# A nanobody against a bacterial SRPBCC domain-containing protein

The surface covered by this nanobody comprised a long helix near the target's C-terminus, a second helix bearing two tryptophans, and several neighboring loops. All complexes described here were modeled, and all binding outcomes were predicted from them rather than measured.

Target sequence: MDTSTIPGFGLGVRSLVKTMEVAALPDDVWAAWTSNEGITSWWGPAAVNIELRIGGAYEILFSLDPPEGERGSEGCRVLAYVPGESLSFTWNAPPHLPLRSSNTWVVLSFDDAGSGRTAVRLVHTGFLDGPDWDDYMAYFDSAWGYVLDLLRDHWS

Starting nanobody: QVQLQESGGGLVQAGGSLRLTCALSERVSDDYVMGWFRQPPGKEREFVASLKLINDLTHYTDSVKGRFTISRDNAENTLYLQMNSLKTEDTAVYYCAANRYGYFVIEGDYDYWGQGTQVTVSS

Numbering runs sequentially along each chain, without an antibody numbering scheme. Every replacement was made in the binder, and each round started from the best design so far, called the template.

## CDR2 and the tryptophan helix

Round 1 tested L57I in CDR2, where leucine only grazed target W42 and W43. Predicted affinity stayed about level with the template, which was retained. Isoleucine brushed target W42 and L150, so moving the branch point apparently exchanged one loose fit for another.

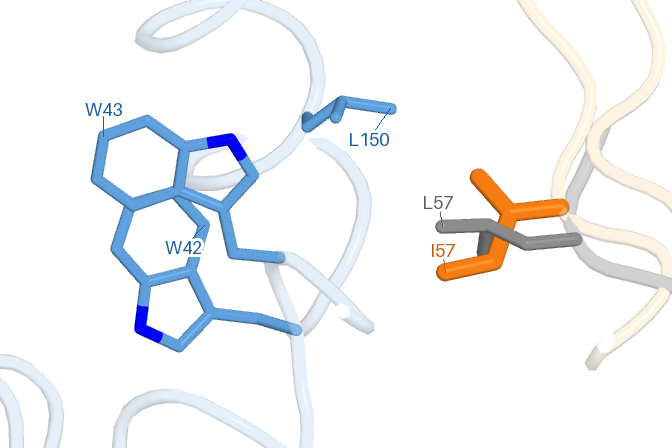
L57I beside target W42, W43 and L150, with the old side chain gray, the new one orange and target residues blue, as in all close-ups. Dashes in these pictures mark polar contacts in a single prediction; the discussion ignores those that don't recur across predictions.

Round 2 combined K52H/Y103R. Binder K52 had hydrogen-bonded to the backbone of target W43, while Y103 in CDR3 lay against target F62, R71, G72, P94 and P95 and bonded to the G72 backbone. The pair made for a worse predicted binder and was dropped. Histidine made only glancing contacts, arginine kept only target F62, and the framework lost its salt bridges to target R152 and D153. Either replacement could have been responsible.

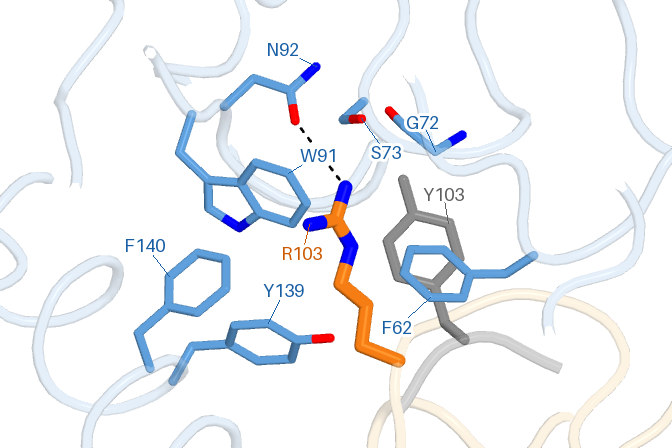
Y103R among target residues including F62, G72, W91 and Y139.

Round 3 tried L57F, again at the leucine skimming target W42 and W43. This binder far outperformed the template in the prediction and took its place. Phenylalanine settled against target W42, W43, G44 and L150, suggesting that a broad ring filled a hydrophobic patch that leucine and isoleucine only reached. Binder D31 also gained packing against target L64 and D65, though it lost a hydrogen bond to S63.

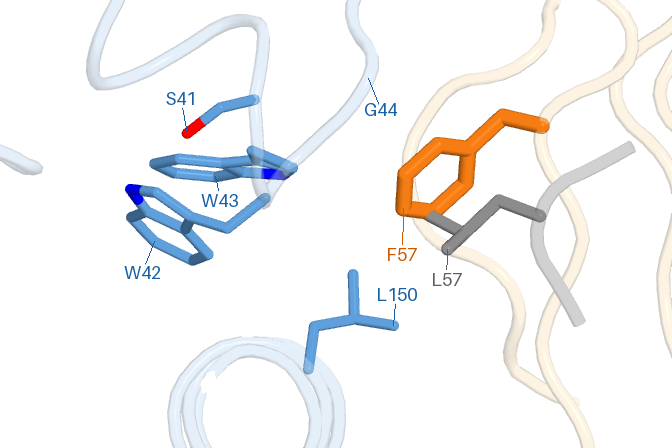
L57F with target S41, W42, W43, G44 and L150.

Round 4 introduced I54L, where isoleucine rested on target A46. The variant's predicted affinity decreased, and isoleucine stayed. Leucine touched the same alanine, so the contacts did not explain the decline.

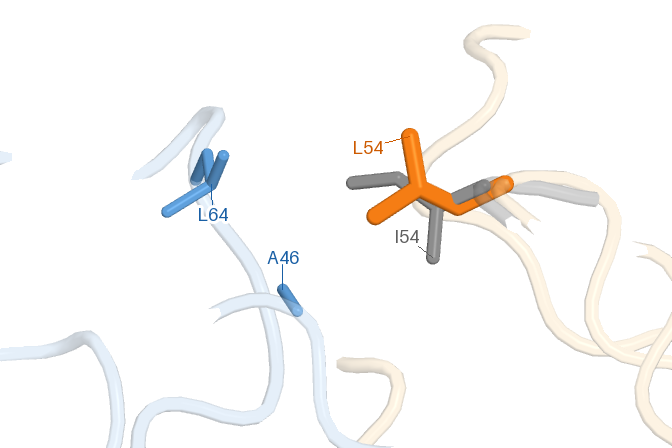
I54L next to target A46 and L64.

Round 5 made N55L, replacing an asparagine hydrogen-bonded to the backbone of target G44. The modeled hold on the target was much weaker, and the variant was discarded. Leucine still touched G44, but its side chain cannot form hydrogen bonds and probably left that backbone without a polar partner. Binder D31 also lost contacts with target L64 and D65.

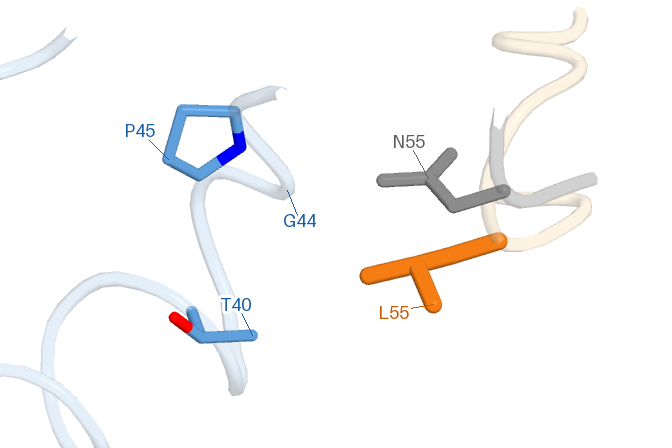
N55L near target T40, G44 and P45.

## The aromatic contacts and their neighboring loops

Round 6 paired F57L/F104Y. Binder F57 covered the tryptophan patch, and F104 nestled among target W43, F62, Y139, F140, A143 and V147. With both replacements, the binder was expected to bind worse, so neither was kept. Leucine packed only against target L150, and tyrosine lost W43 while keeping the other neighbors. Undoing round 3 could account for the decline by itself, leaving the effect of the added hydroxyl unresolved.

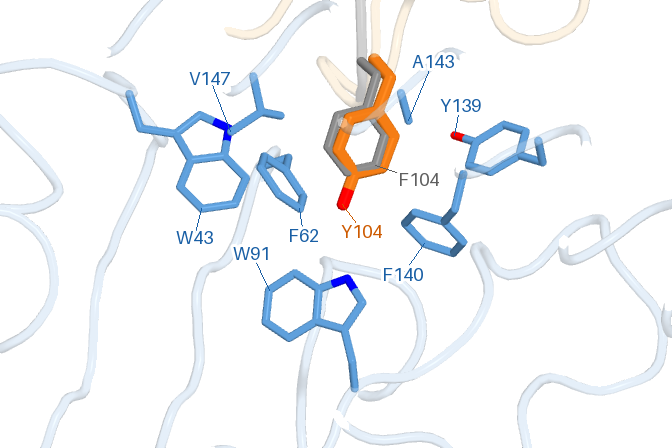
F104Y surrounded by target W43, F62, W91, Y139, F140, A143 and V147.

Round 7 tested N55D/G102L, changing the asparagine bonded to target G44 and a CDR3 glycine in light contact with target F62. Predicted affinity fell far below the template's, and the pair was rejected. The model could not place this binder reliably, so there were no new contacts to interpret. Aspartate lacks asparagine's hydrogen-bond donor, and leucine might have crowded the loop, but both explanations remained conjecture.

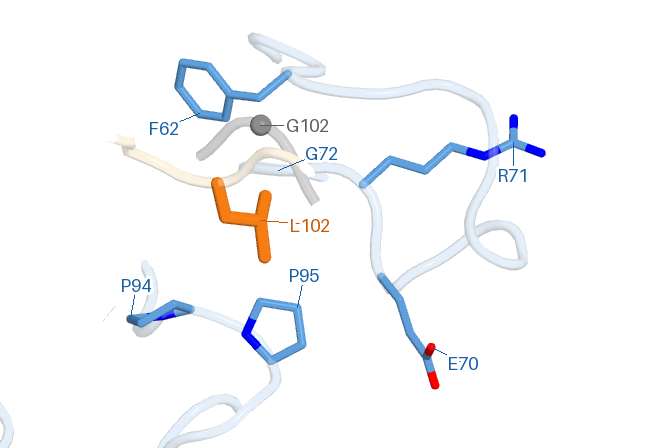
G102L with target F62, E70, R71, G72, P94 and P95.

Round 8 tried Y103T alone, at the tyrosine spanning target F62, R71, G72, P94 and P95. It made for a poorer binder in the model and was set aside. Like arginine earlier, threonine retained only target F62. The site appeared to need tyrosine's flat ring to reach the prolines, along with its hydrogen bond to the G72 backbone.

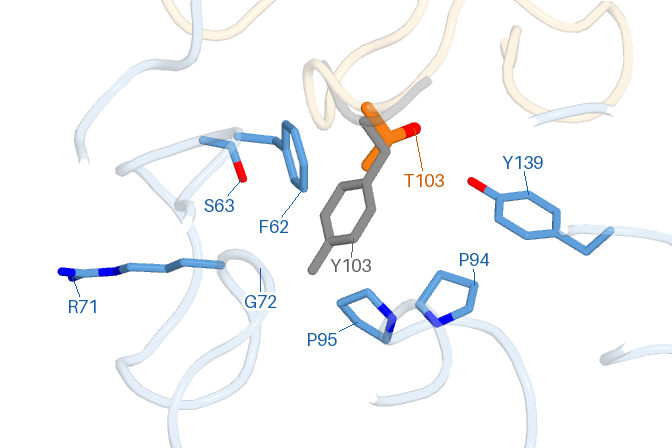
Y103T near target residues including F62, R71, G72, P94 and P95.

Round 9 combined S29Y/F57I. Binder S29 in CDR1 had hydrogen-bonded to target D65, and F57 lay across target W42, W43, G44 and L150. The binder bearing both was predicted to underperform the template badly and went no further. Tyrosine leaned on D65 without the hydrogen bond, and isoleucine held only W42. A new salt bridge from binder R100 to target D65 evidently did not compensate. Rounds 1 and 3 implicated the missing ring at 57, while the cost of S29Y stayed unknown.

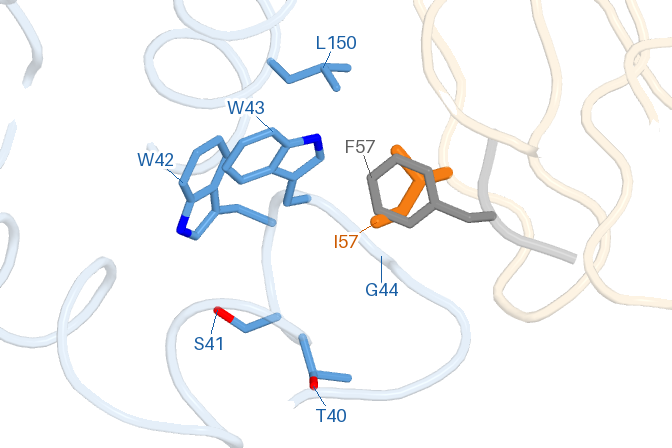
F57I beside target residues including W42, W43, G44 and L150.

## Along the C-terminal helix

Round 10 introduced V105P/G108E in CDR3. Valine sat against target Y146, and glycine had no lasting target contact. The variant's computed affinity increased, and it became the template. Proline kept the Y146 contact, while glutamate added packing against target Y139. The extra contact may have helped, as may a stiffer loop, since proline restricts the backbone and glycine is unusually flexible. Neither replacement was tested alone.

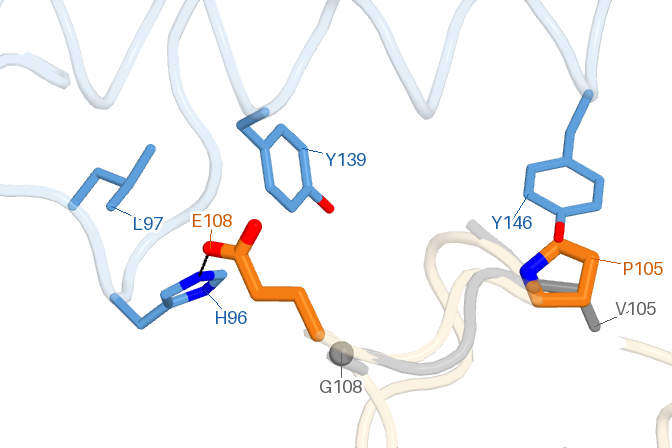
V105P/G108E with target H96, L97, Y139 and Y146.

Round 11 made M34L/P105A, changing a CDR1 methionine with no steady target contact and the proline on target Y146. The predicted hold was essentially unchanged, and the template stood. Leucine remained off the interface, alanine still touched Y146, and binder H59 gained a hydrogen bond to target D153. This suggested that proline's rigidity was not essential and that a small nonpolar residue sufficed at 105.

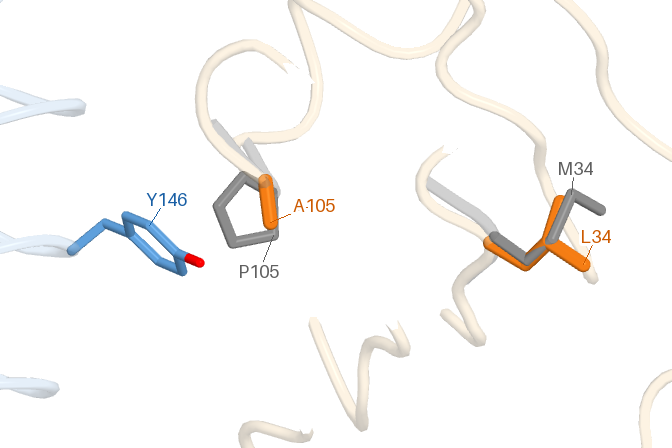
P105A and M34L, with target Y146 drawn.

Round 12 tested H59F, where histidine lay against target Y146 and L150. With this replacement, the binder was expected to bind about equally well, so histidine remained. Phenylalanine kept both contacts and added target D149. Either ring seemed adequate on this stretch of helix, with no evident reward for greater hydrophobicity.

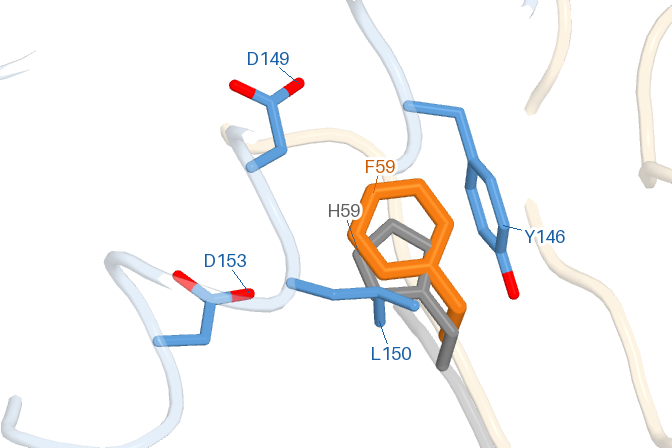
H59F alongside target Y146, D149, L150 and D153.

## The interface rim and the CDR cores

Round 13 tried D111N, at a CDR3 aspartate without a persistent target contact. Relative to the template, predicted affinity was maintained, and the replacement was not adopted. Asparagine also stayed clear of the target, which probably explained why removing the charge mattered little.

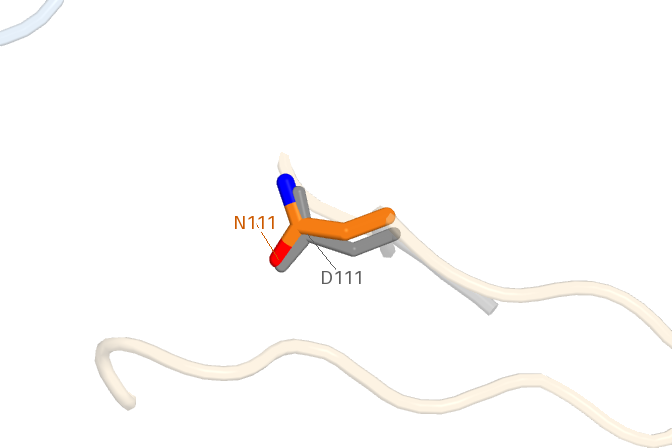
D111N, with no target residue close enough to be drawn.

Round 14 repeated I54L on the current template, in which isoleucine touched both target A46 and L64. It made for a roughly unchanged binder in the prediction and was not carried forward. Leucine kept only A46. The contacts did not reveal why this replacement was tolerated here but unfavorable in round 4; it helped in neither setting.

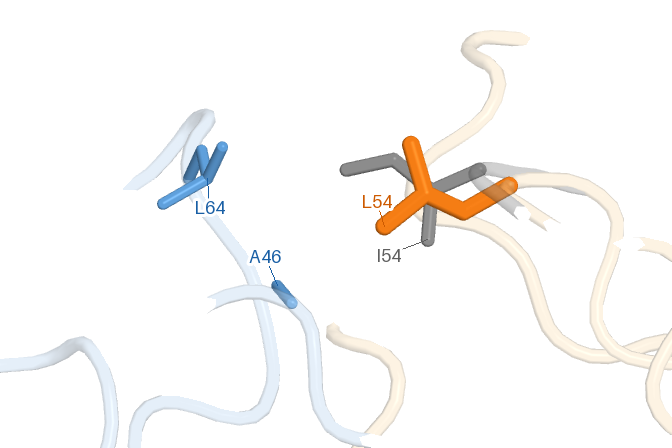
I54L in the round 14 template, with target A46 and L64.

Round 15 paired Y101R/Y110F. Binder Y101 touched target P66 and made a backbone hydrogen bond to target S63, whereas Y110 had no steady target contact. The binder bearing the pair was predicted to outperform the template and replaced it. Arginine lay against target H96, and phenylalanine stayed off the target. New hydrogen bonds joined binder E108 to target S142 and binder D109 to target H96, while binder K52 traded its bond to target G44 for packing on P45. A better-seated CDR3 was a plausible cause, though the credit could not be divided between the replacements.

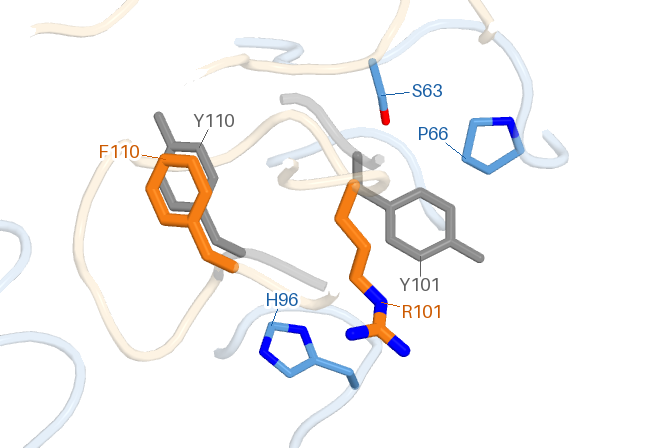
Y101R/Y110F with target S63, P66 and H96.

Round 16 combined F57G/R101T, replacing the ring on the tryptophan patch and the arginine on target H96. The variant's modeled affinity decreased, and it was dropped. Glycine made no stable contact, and threonine only brushed target F62 and S63. Binder D31 again lost contacts with target L64 and D65, as it had whenever F57 was removed. Both vacated sites could have contributed.

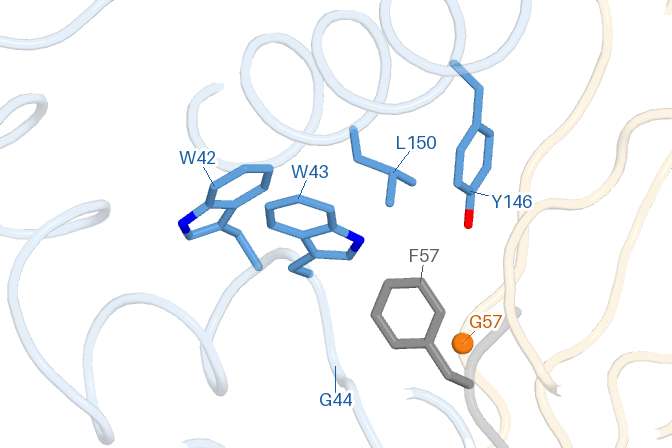
F57G near target W42, W43, G44, Y146 and L150.

Round 17 made I106G, where isoleucine rested on target Y139, S142 and A143. The predicted hold was far weaker, and isoleucine was retained. Glycine had no steady contact, and binder D109 lost its hydrogen bond to target H96. Removing the side chain likely uncovered part of the helix and loosened CDR3.

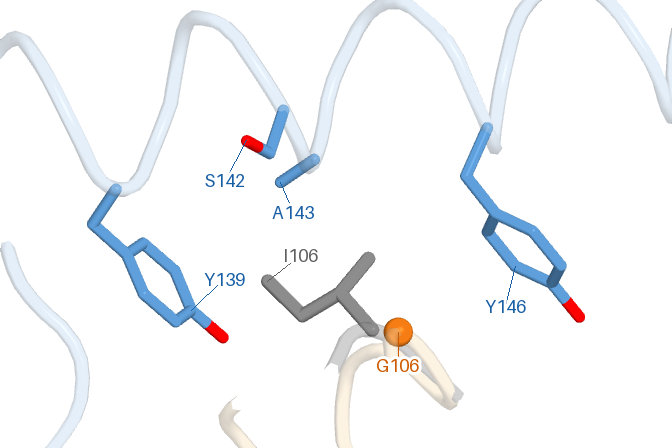
I106G beside target Y139, S142, A143 and Y146.

## The assembled interface

The best design overall was the round 15 template, carrying L57F/Y101R/V105P/G108E/Y110F. It was predicted to bind far better than the starting nanobody, with a confidently modeled interface.

Final nanobody: QVQLQESGGGLVQAGGSLRLTCALSERVSDDYVMGWFRQPPGKEREFVASLKLINDFTHYTDSVKGRFTISRDNAENTLYLQMNSLKTEDTAVYYCAANRRGYFPIEEDFDYWGQGTQVTVSS

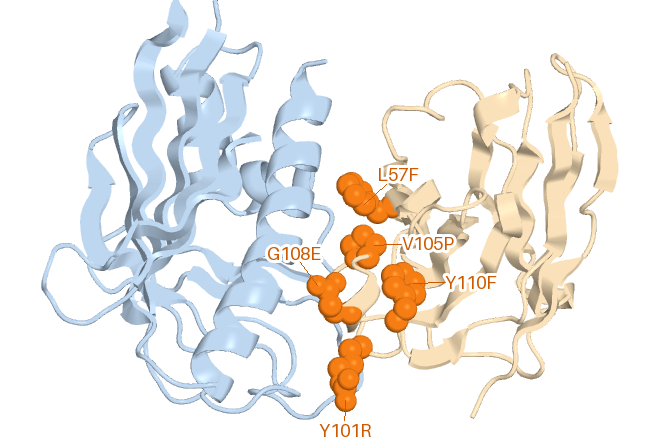
The whole final complex, with the target pale blue, the binder pale orange and side chains differing from the start shown as orange spheres.

## What this target wanted from a binder

The predictions favored three nonpolar or aromatic anchors: binder F57 over target W42, W43 and L150, Y103 against the target loops around G72 and P95, and I106 on the long helix. Binder F104 filled the aromatic pocket between them, although it was never replaced alone. At binder position 55, the models preferred asparagine, which could hydrogen-bond to the target backbone at G44 and P45.

Around that core, the predictions favored the pairs P105 with E108 and R101 with F110 in the binder, and the best model retained framework salt bridges from D62 and K65 to target R152 and D153. Binder positions 34, 59, 105 and 111 tolerated the modest changes tried, while leucine at 54 offered no advantage. The predictions argued against shrinking the side chains at 57, 103 or 106, and against putting a purely hydrophobic one where N55 met the target backbone.